Nanobody design against a Bacillales bacteriocin transporter

An arginine projects from a strand of the target, a bacteriocin transporter from Bacillales, and meets both the framework and CDR3 of the starting nanobody. All structures and outcomes here are computed predictions, not laboratory measurements. Numbering runs sequentially along each chain and follows no antibody scheme.

Target sequence: MKNKIFGAILYLSLALGLSTAAYASTEYAEGGTWSHGVGSKYVWSYYYHGHKGHGATAIGKYRSFSGYTRAGVKAKASATKNNWWVNRAYYNIY

Starting nanobody: QVQLAETGGGLVQPGGARTLSCAASESNINYFAMGWYRQAPGKPRELVAEILSSGRAYYGDSLKGRFTISRDNAANTVNLQMNNLAPEDTALYYCNAILESRRSYDDYWGQGTQVTVSS

In silico complex, binder last:
């Protein structure tokens, strides 16, 4: 997924107005691979780091935490999306 | 790191009103989304209201029209005005601050203030 495409898709969804913006992004972040987005039902955050302990967090109608995840394992978090408020995705390195 | 202290809880009669206040210290709240959550015994913690650094606010579905969240960045406080209180509003009320950073998860909670609506 390219960052430019992600930005344009999000912008168009917000400009049209009435629904939660759907998007998906995958990017290199602080030595790992971070995949996150909002789909039809869920907000998600997946983070993989080959060398450090890490975690992922997704916030929609509730907060979802992967918990501490050892190097070499993908951390995964997802939550039911909020249709009327912001949805958020995060990662942490430990 | 921000530290949060709630005040304004106590015993309230049904139909009454109360303002909860959250005082932040050690950091400004300017870049935080601030929120009020509540937890009744045996129930999960639930969102009452959230207010973004922009001033936009969101309220839990069961609370529309009775509760108002506001923030005063100069005073470093967030308030929750609660009106027409009922026994089902009895809970421990928590202030929450979440950094509006897009990447790292970093949030803060107060110790909570008890609101008890007598029946």
């Amino acid at each position: 997924m390219k960052n430019k495409i992600f930005g344009a898709i999000l912008y168009l969804s917000l400009a049209l107005g009435l629904s939660t913006a759907a998007y998906a992004s995958t990017e290199y972040a602080e030595g790992g691979t971070w995949s996150h987005g909002v789909g039809s039902k869920y907000v998600w955050s997946y983070y993989y780091h080959g060398h450090k302990g890490h975690g992922a967090t997704a916030i929609g109608k509730y907060r979802s935490f992967s918990g501490y995840t050892r190097a070499g394992v993908k951390a995964k978090a997802s939550a039911t999306k909020n249709n009327w408020w912001v949805n958020r995705a995060y990662y942490n390195i430990y | 790191q921000v530290q949060l202290a709630e005040t304004g809880g106590g015993l309230v009669q049904p139909g009454g009103a109360r303002t909860l206040s959250c005082a932040a210290s050690e950091s400004n709240i300017n870049y935080f989304a601030m929120g009020w959550y509540r937890q009744a015994p045996g129930k999960p913690r639930e969102l009452v209201a959230e207010i973004l650094s922009s001033g936009r606010a969101y309220y839990g579905d069961s609370l529309k029209g009775r509760f108002t969240i506001s923030r005063d960045n100069a005073a470093n406080t967030v308030n929750l005005q609660m009106n027409n209180l009922a026994p089902e509003d009895t809970a421990l009320y928590y202030c929450n601050a979440i950094l509006e950073s897009r990447r790292s998860y970093d949030d803060y909670w107060g110790q909570g203030t008890q609101v008890t609506v007598s029946s």

That arginine, R63, hydrogen bonds to binder Y37 and N96 and forms a salt bridge with binder D107. CDR3 also lies along the target strand around Y91, while CDR2 covers target W84 and W85. Each mutant is compared with the baseline, the best design so far.

Here Y105V sharply lowers predicted binding. The CDR3 tyrosine rests against target T57, I59, F65 and Y90 and hydrogen bonds to R63, whereas the valine mutant has no reliable placement. Valine is probably too short to span this largely hydrophobic patch.

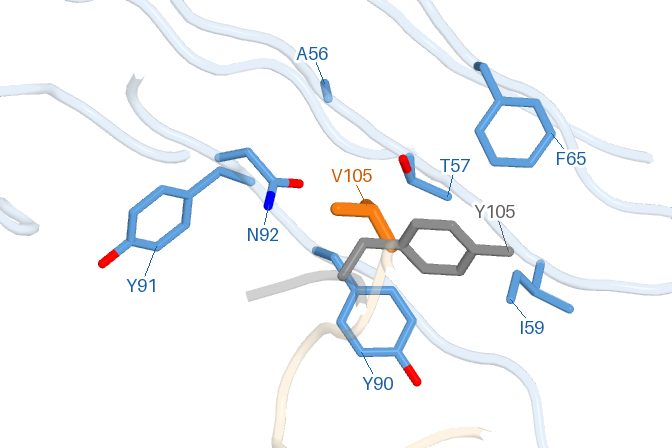
Y105V is overlaid on the baseline pose near target I59, F65 and Y90, with the old side chain gray, the new orange and target residues blue. These views use one predicted model apiece and draw its polar contacts as dashes; a bond that most other predictions lack is treated as absent in the text.

The R56Q, N96M, R102E mutant looks like a much worse binder than the baseline in the prediction. Originally, binder R56 leans on target W85, N96 bonds to target R63, and R102 only grazes the surface. No convincing complex emerges, and the substitutions' effects cannot be separated.

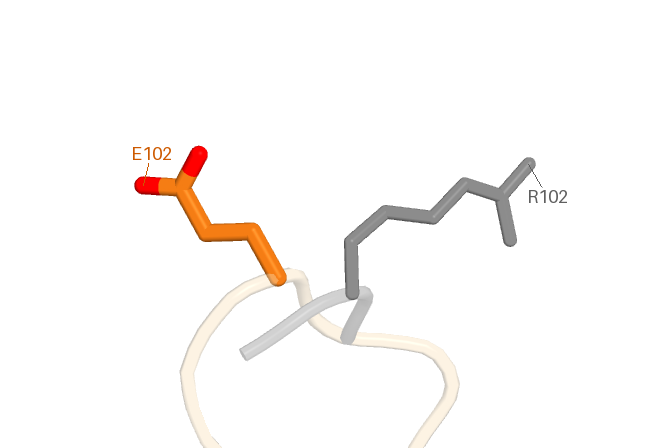
R102E is overlaid on the baseline pose, with no target residue close enough to draw.

Y105F leaves predicted affinity about as it is, so tyrosine stays. Phenylalanine gives up the hydrogen bond to target R63 but packs against that residue and the same hydrophobic patch. Set beside valine, this suggests that the ring matters more than the hydroxyl.

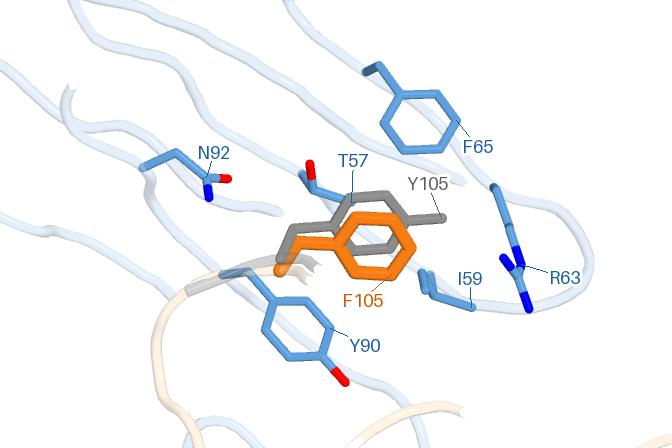
Y105F is shown among target T57, I59, R63, F65 and Y90.

With E50Y, Y58K and Y105V, modelled binding deteriorates severely. In the baseline, CDR2's E50 bonds to target W85 and R88, and its Y58 lies against target W84 and W85. The mutant cannot be placed with confidence. Y105V is damaging alone, so this says little about its companions.

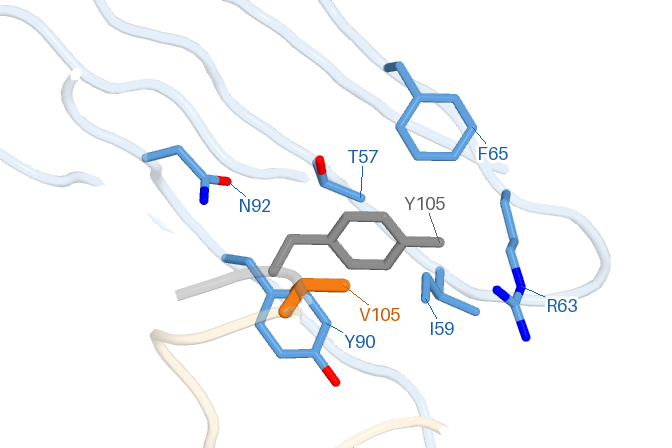
Y105V is overlaid on the baseline pose beside target I59, R63 and F65.

The R103K mutant roughly matches the baseline in predicted binding and is not adopted. Lysine keeps this CDR3 position's salt bridge to target E27 and its packing and backbone pairing with Y91, and also touches W34. Either long, positive side chain appears to serve.

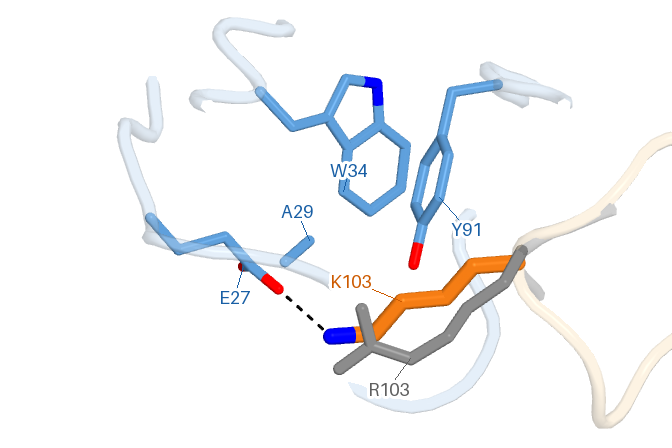
R103K is shown with target E27, W34 and Y91.

The S104R mutant's affinity is predicted to rise far above the baseline's. Serine hydrogen bonds to target N92; arginine instead forms a salt bridge with target E30 and lies against Y91 and I93. Binder Y105 also gains a backbone hydrogen bond to target Y91. Arginine plausibly supplies both the reach to meet the acid and a stem that covers the strand. This mutant becomes the baseline.

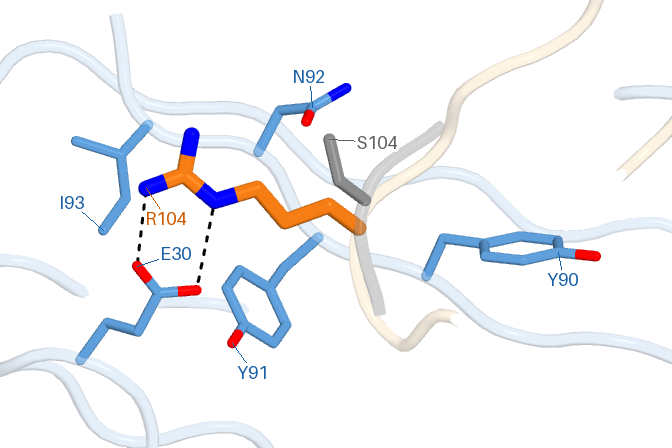
S104R is shown with target E30, Y91, N92 and I93.

Here Y58K, R102S and Y105F together raise predicted binding, and all are carried forward. Binder Y58, which by now touches target N82, W84 and W85, gives way to a lysine resting only on W85. Position 102 skims target Y90 before and after. F105 drops the hydrogen bond to target R63 but picks up I59, and binder L52 gains contact with target V86. No single change clearly accounts for the gain.

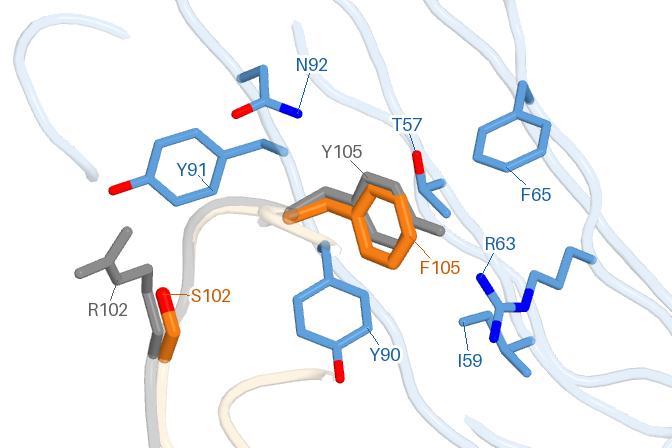
Y105F and R102S are shown with target I59, R63, F65 and Y90.

The R103T, R104L mutant is modelled as a far worse binder than the baseline. The arginines pair with target E27 and E30 and both pack against Y91; their replacements yield no dependable pose. Shorter, neutral side chains cannot form those salt bridges, a likely reason for the joint loss.

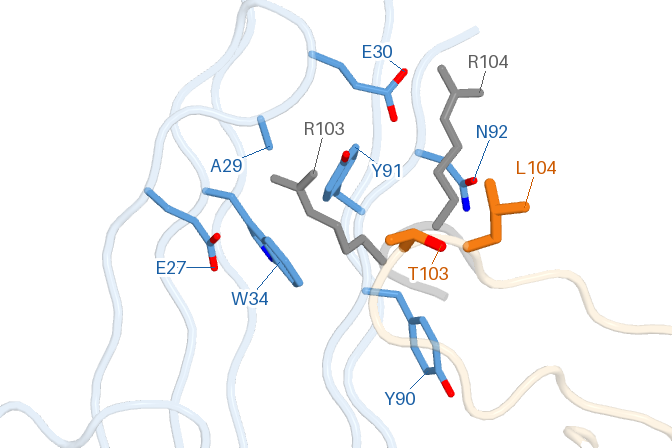
R103T and R104L are overlaid on the baseline pose near target E27, E30 and Y91.

K58R leaves computed affinity essentially unchanged, and lysine remains. Both side chains rest on target W85, so arginine's broader charged head seems to add nothing at this CDR2 position.

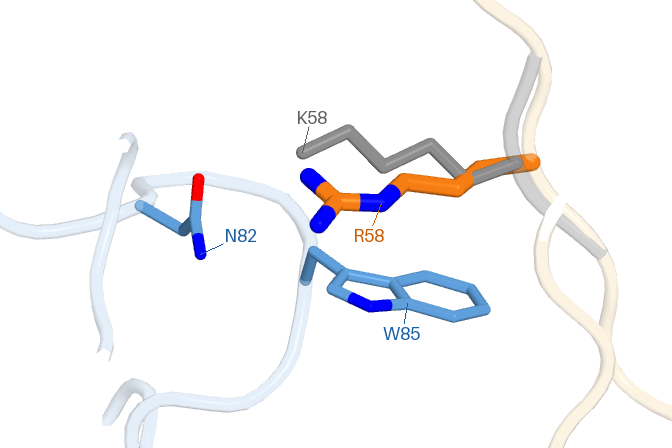
K58R is shown beside target N82 and W85.

With E50I, R56K and N96F, predicted binding deteriorates greatly. Binder positions 50 and 56 still touch target W85 but lose their respective hydrogen bonds to W85 and the W84 backbone. F96 only brushes target R63, where asparagine bonded, and binder Y37 loses its bond to that arginine too. Packing apparently cannot replace this set of polar contacts.

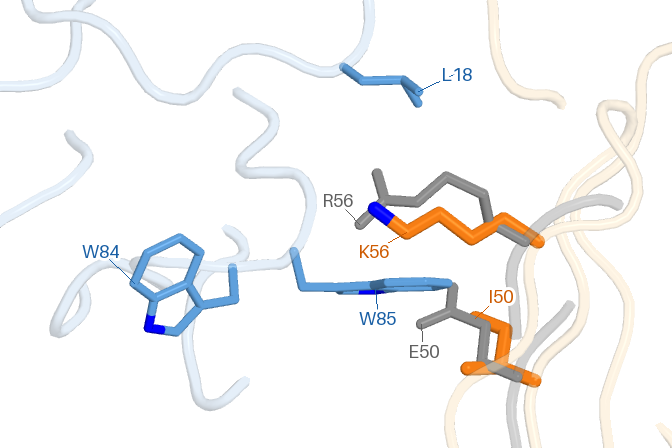
R56K and E50I are shown with target L18, W84 and W85.

The pair R103K and D106Y outperforms the baseline in predicted binding and takes its place. K103 retains the contacts with target E27, W34 and Y91 while losing a hydrogen bond to the Y28 backbone. Binder position 106 has no consistent target contact with either side chain. The earlier neutral R103K result points toward D106Y, but the background has changed, and the contacts do not explain the gain.

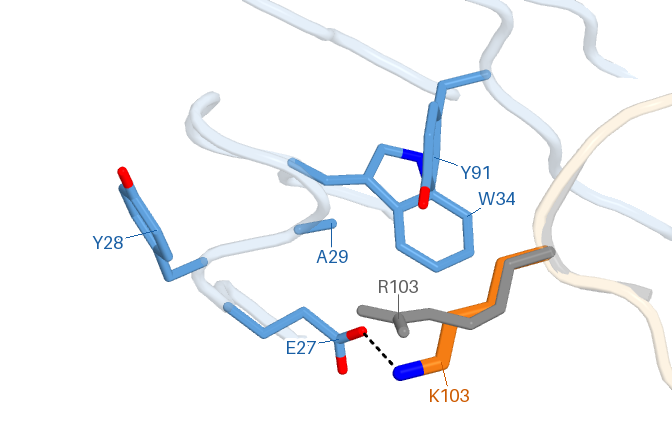
R103K is shown with target E27, Y28, W34 and Y91.

The N96Q, I98Q mutant's affinity is expected to sink far below the baseline's. Q96 loses asparagine's hydrogen bond to target R63 and merely grazes F65. Q98 bonds to target R63 where isoleucine packed against it, while binder Y37 and K58 lose their bonds to target R63 and N82, respectively. The arginine seems to need precisely placed partners, beyond simple polarity.

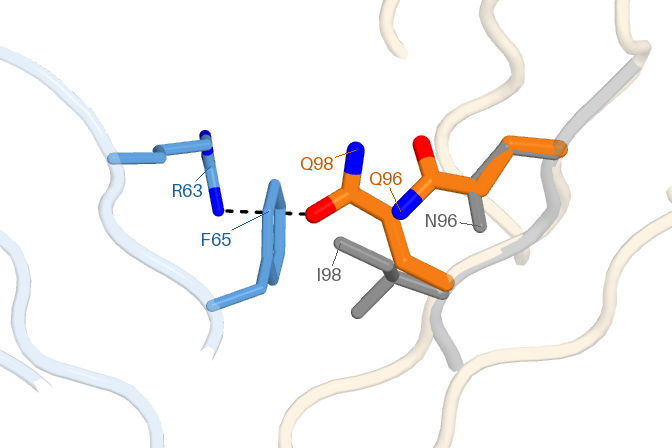
I98Q and N96Q are shown near target R63 and F65, with the old binder overlaid on the new pose.

Here R104P steeply lowers predicted binding. Arginine's contacts with target E30, Y91 and I93 give way to an uncertain pose. Proline removes the charge and reach, and may also distort the backbone between residues that pair with the target strand.

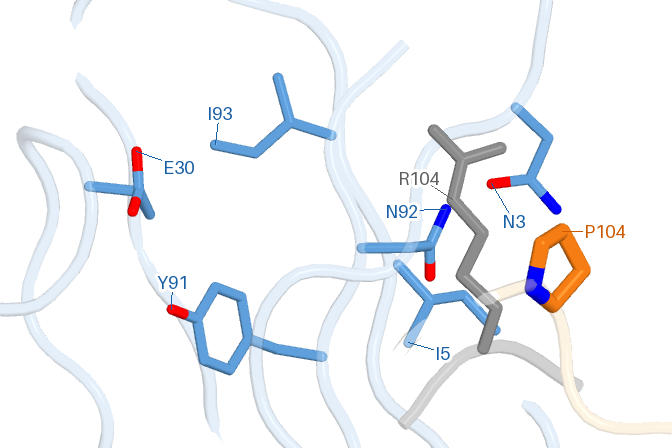
R104P is shown with target E30, Y91, N92 and I93.

The S102R mutant looks, by prediction, like a much worse binder than the baseline. Either residue scarcely reaches target Y90, so local contacts offer no explanation, although binder R56 loses its bond to the target W84 backbone. This reversion suggests that serine contributed to the earlier combined gain.

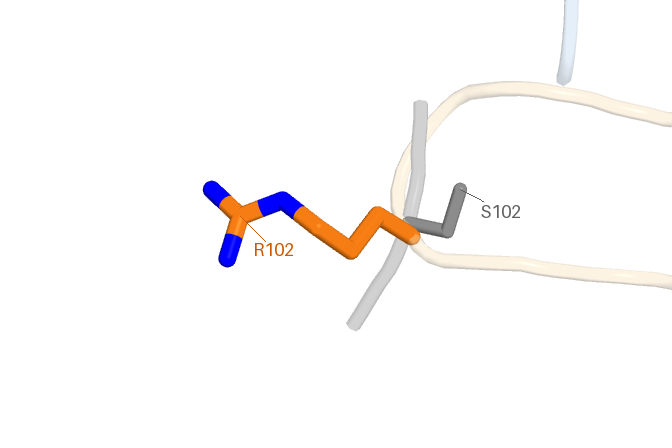
S102R is shown with no target residue near enough to draw.

N96L with F105R greatly weakens predicted affinity. Leucine cannot reproduce asparagine's hydrogen bond to target R63, and arginine puts a charge where a ring covered target I59, F65 and Y90, close to the positive R63. Either could explain why no credible complex appears.

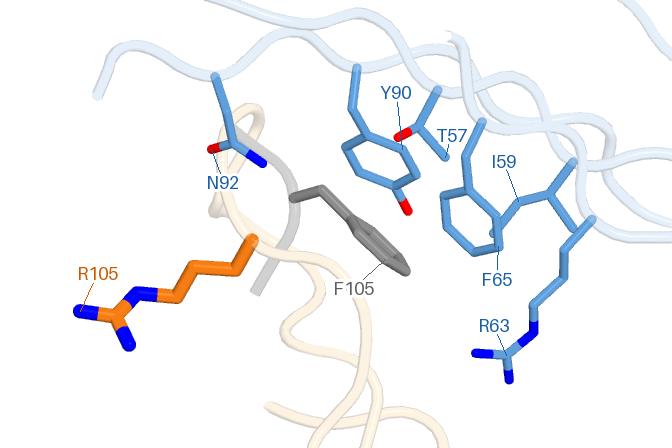
F105R is overlaid on the baseline pose among target I59, R63, F65 and Y90.

With R56P, K103S and D107F, computed binding falls off sharply. Baseline R56 touches target L18 and W85 and bonds to the W84 backbone, while binder K103 and D107 pair with target E27 and R63. The mutant has no trustworthy pose, perhaps because it strips charged partners from across the interface.

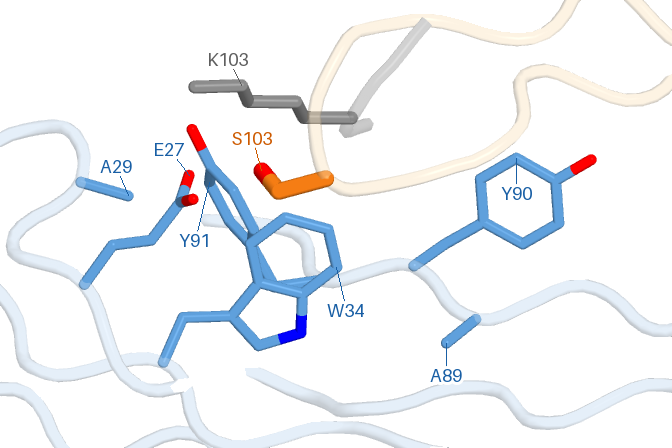
K103S is overlaid on the baseline pose near target E27, W34 and Y91.

The E50L, R56I, R104W mutant's predicted affinity sinks far below the baseline's. These hydrophobic side chains cannot preserve the salt bridges to target R88 and E30 or arginine's polar reach toward W84, and the binding geometry is unresolved. Their individual costs remain unknown.

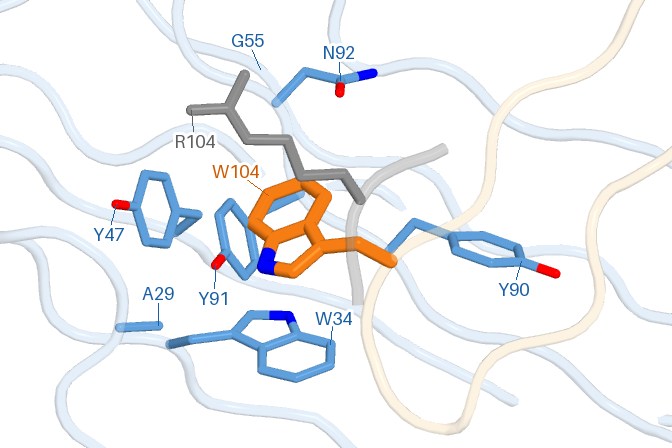
R104W is overlaid on the baseline pose near target W34, Y90 and Y91.

The best design overall carries Y58K, R102S, R103K, S104R, Y105F and D106Y. Its interface is confidently modelled, and it is predicted to bind far better than the start.

Final nanobody: QVQLAETGGGLVQPGGARTLSCAASESNINYFAMGWYRQAPGKPRELVAEILSSGRAKYGDSLKGRFTISRDNAANTVNLQMNNLAPEDTALYYCNAILESSKRFYDYWGQGTQVTVSS

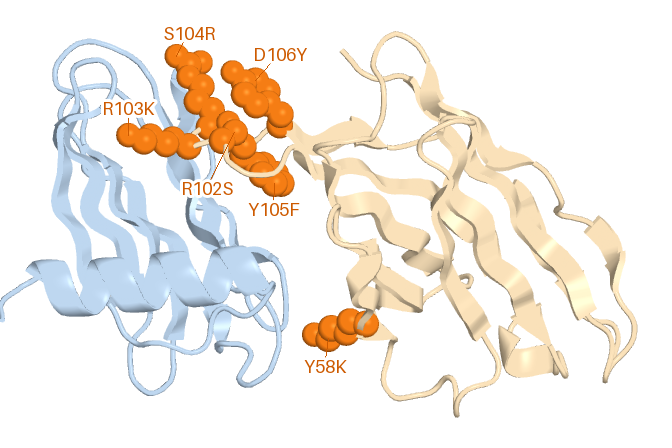
The whole final complex shows the target in pale blue and the binder in pale orange, with side chains that differ from the start as orange spheres.

The predictions favor a CDR3 that pairs its backbone with target Y91 and presents lysine or arginine at 103 for target E27, arginine at 104 for target E30, and phenylalanine or tyrosine at 105 for the patch around target F65. Arginine at 104 is the clearest single gain. They also favor serine over arginine at 102, and possibly tyrosine at 106, for reasons the contacts leave open.

Elsewhere they support keeping binder Y37, N96, I98 and D107 around target R63, and binder E50, L52 and R56 around target W85, although this rests on contacts and combined substitutions. Binder position 58 accepts lysine or arginine. They weigh against valine at 105, proline at 104, and combinations that replace the interface's polar partners with hydrophobic ones.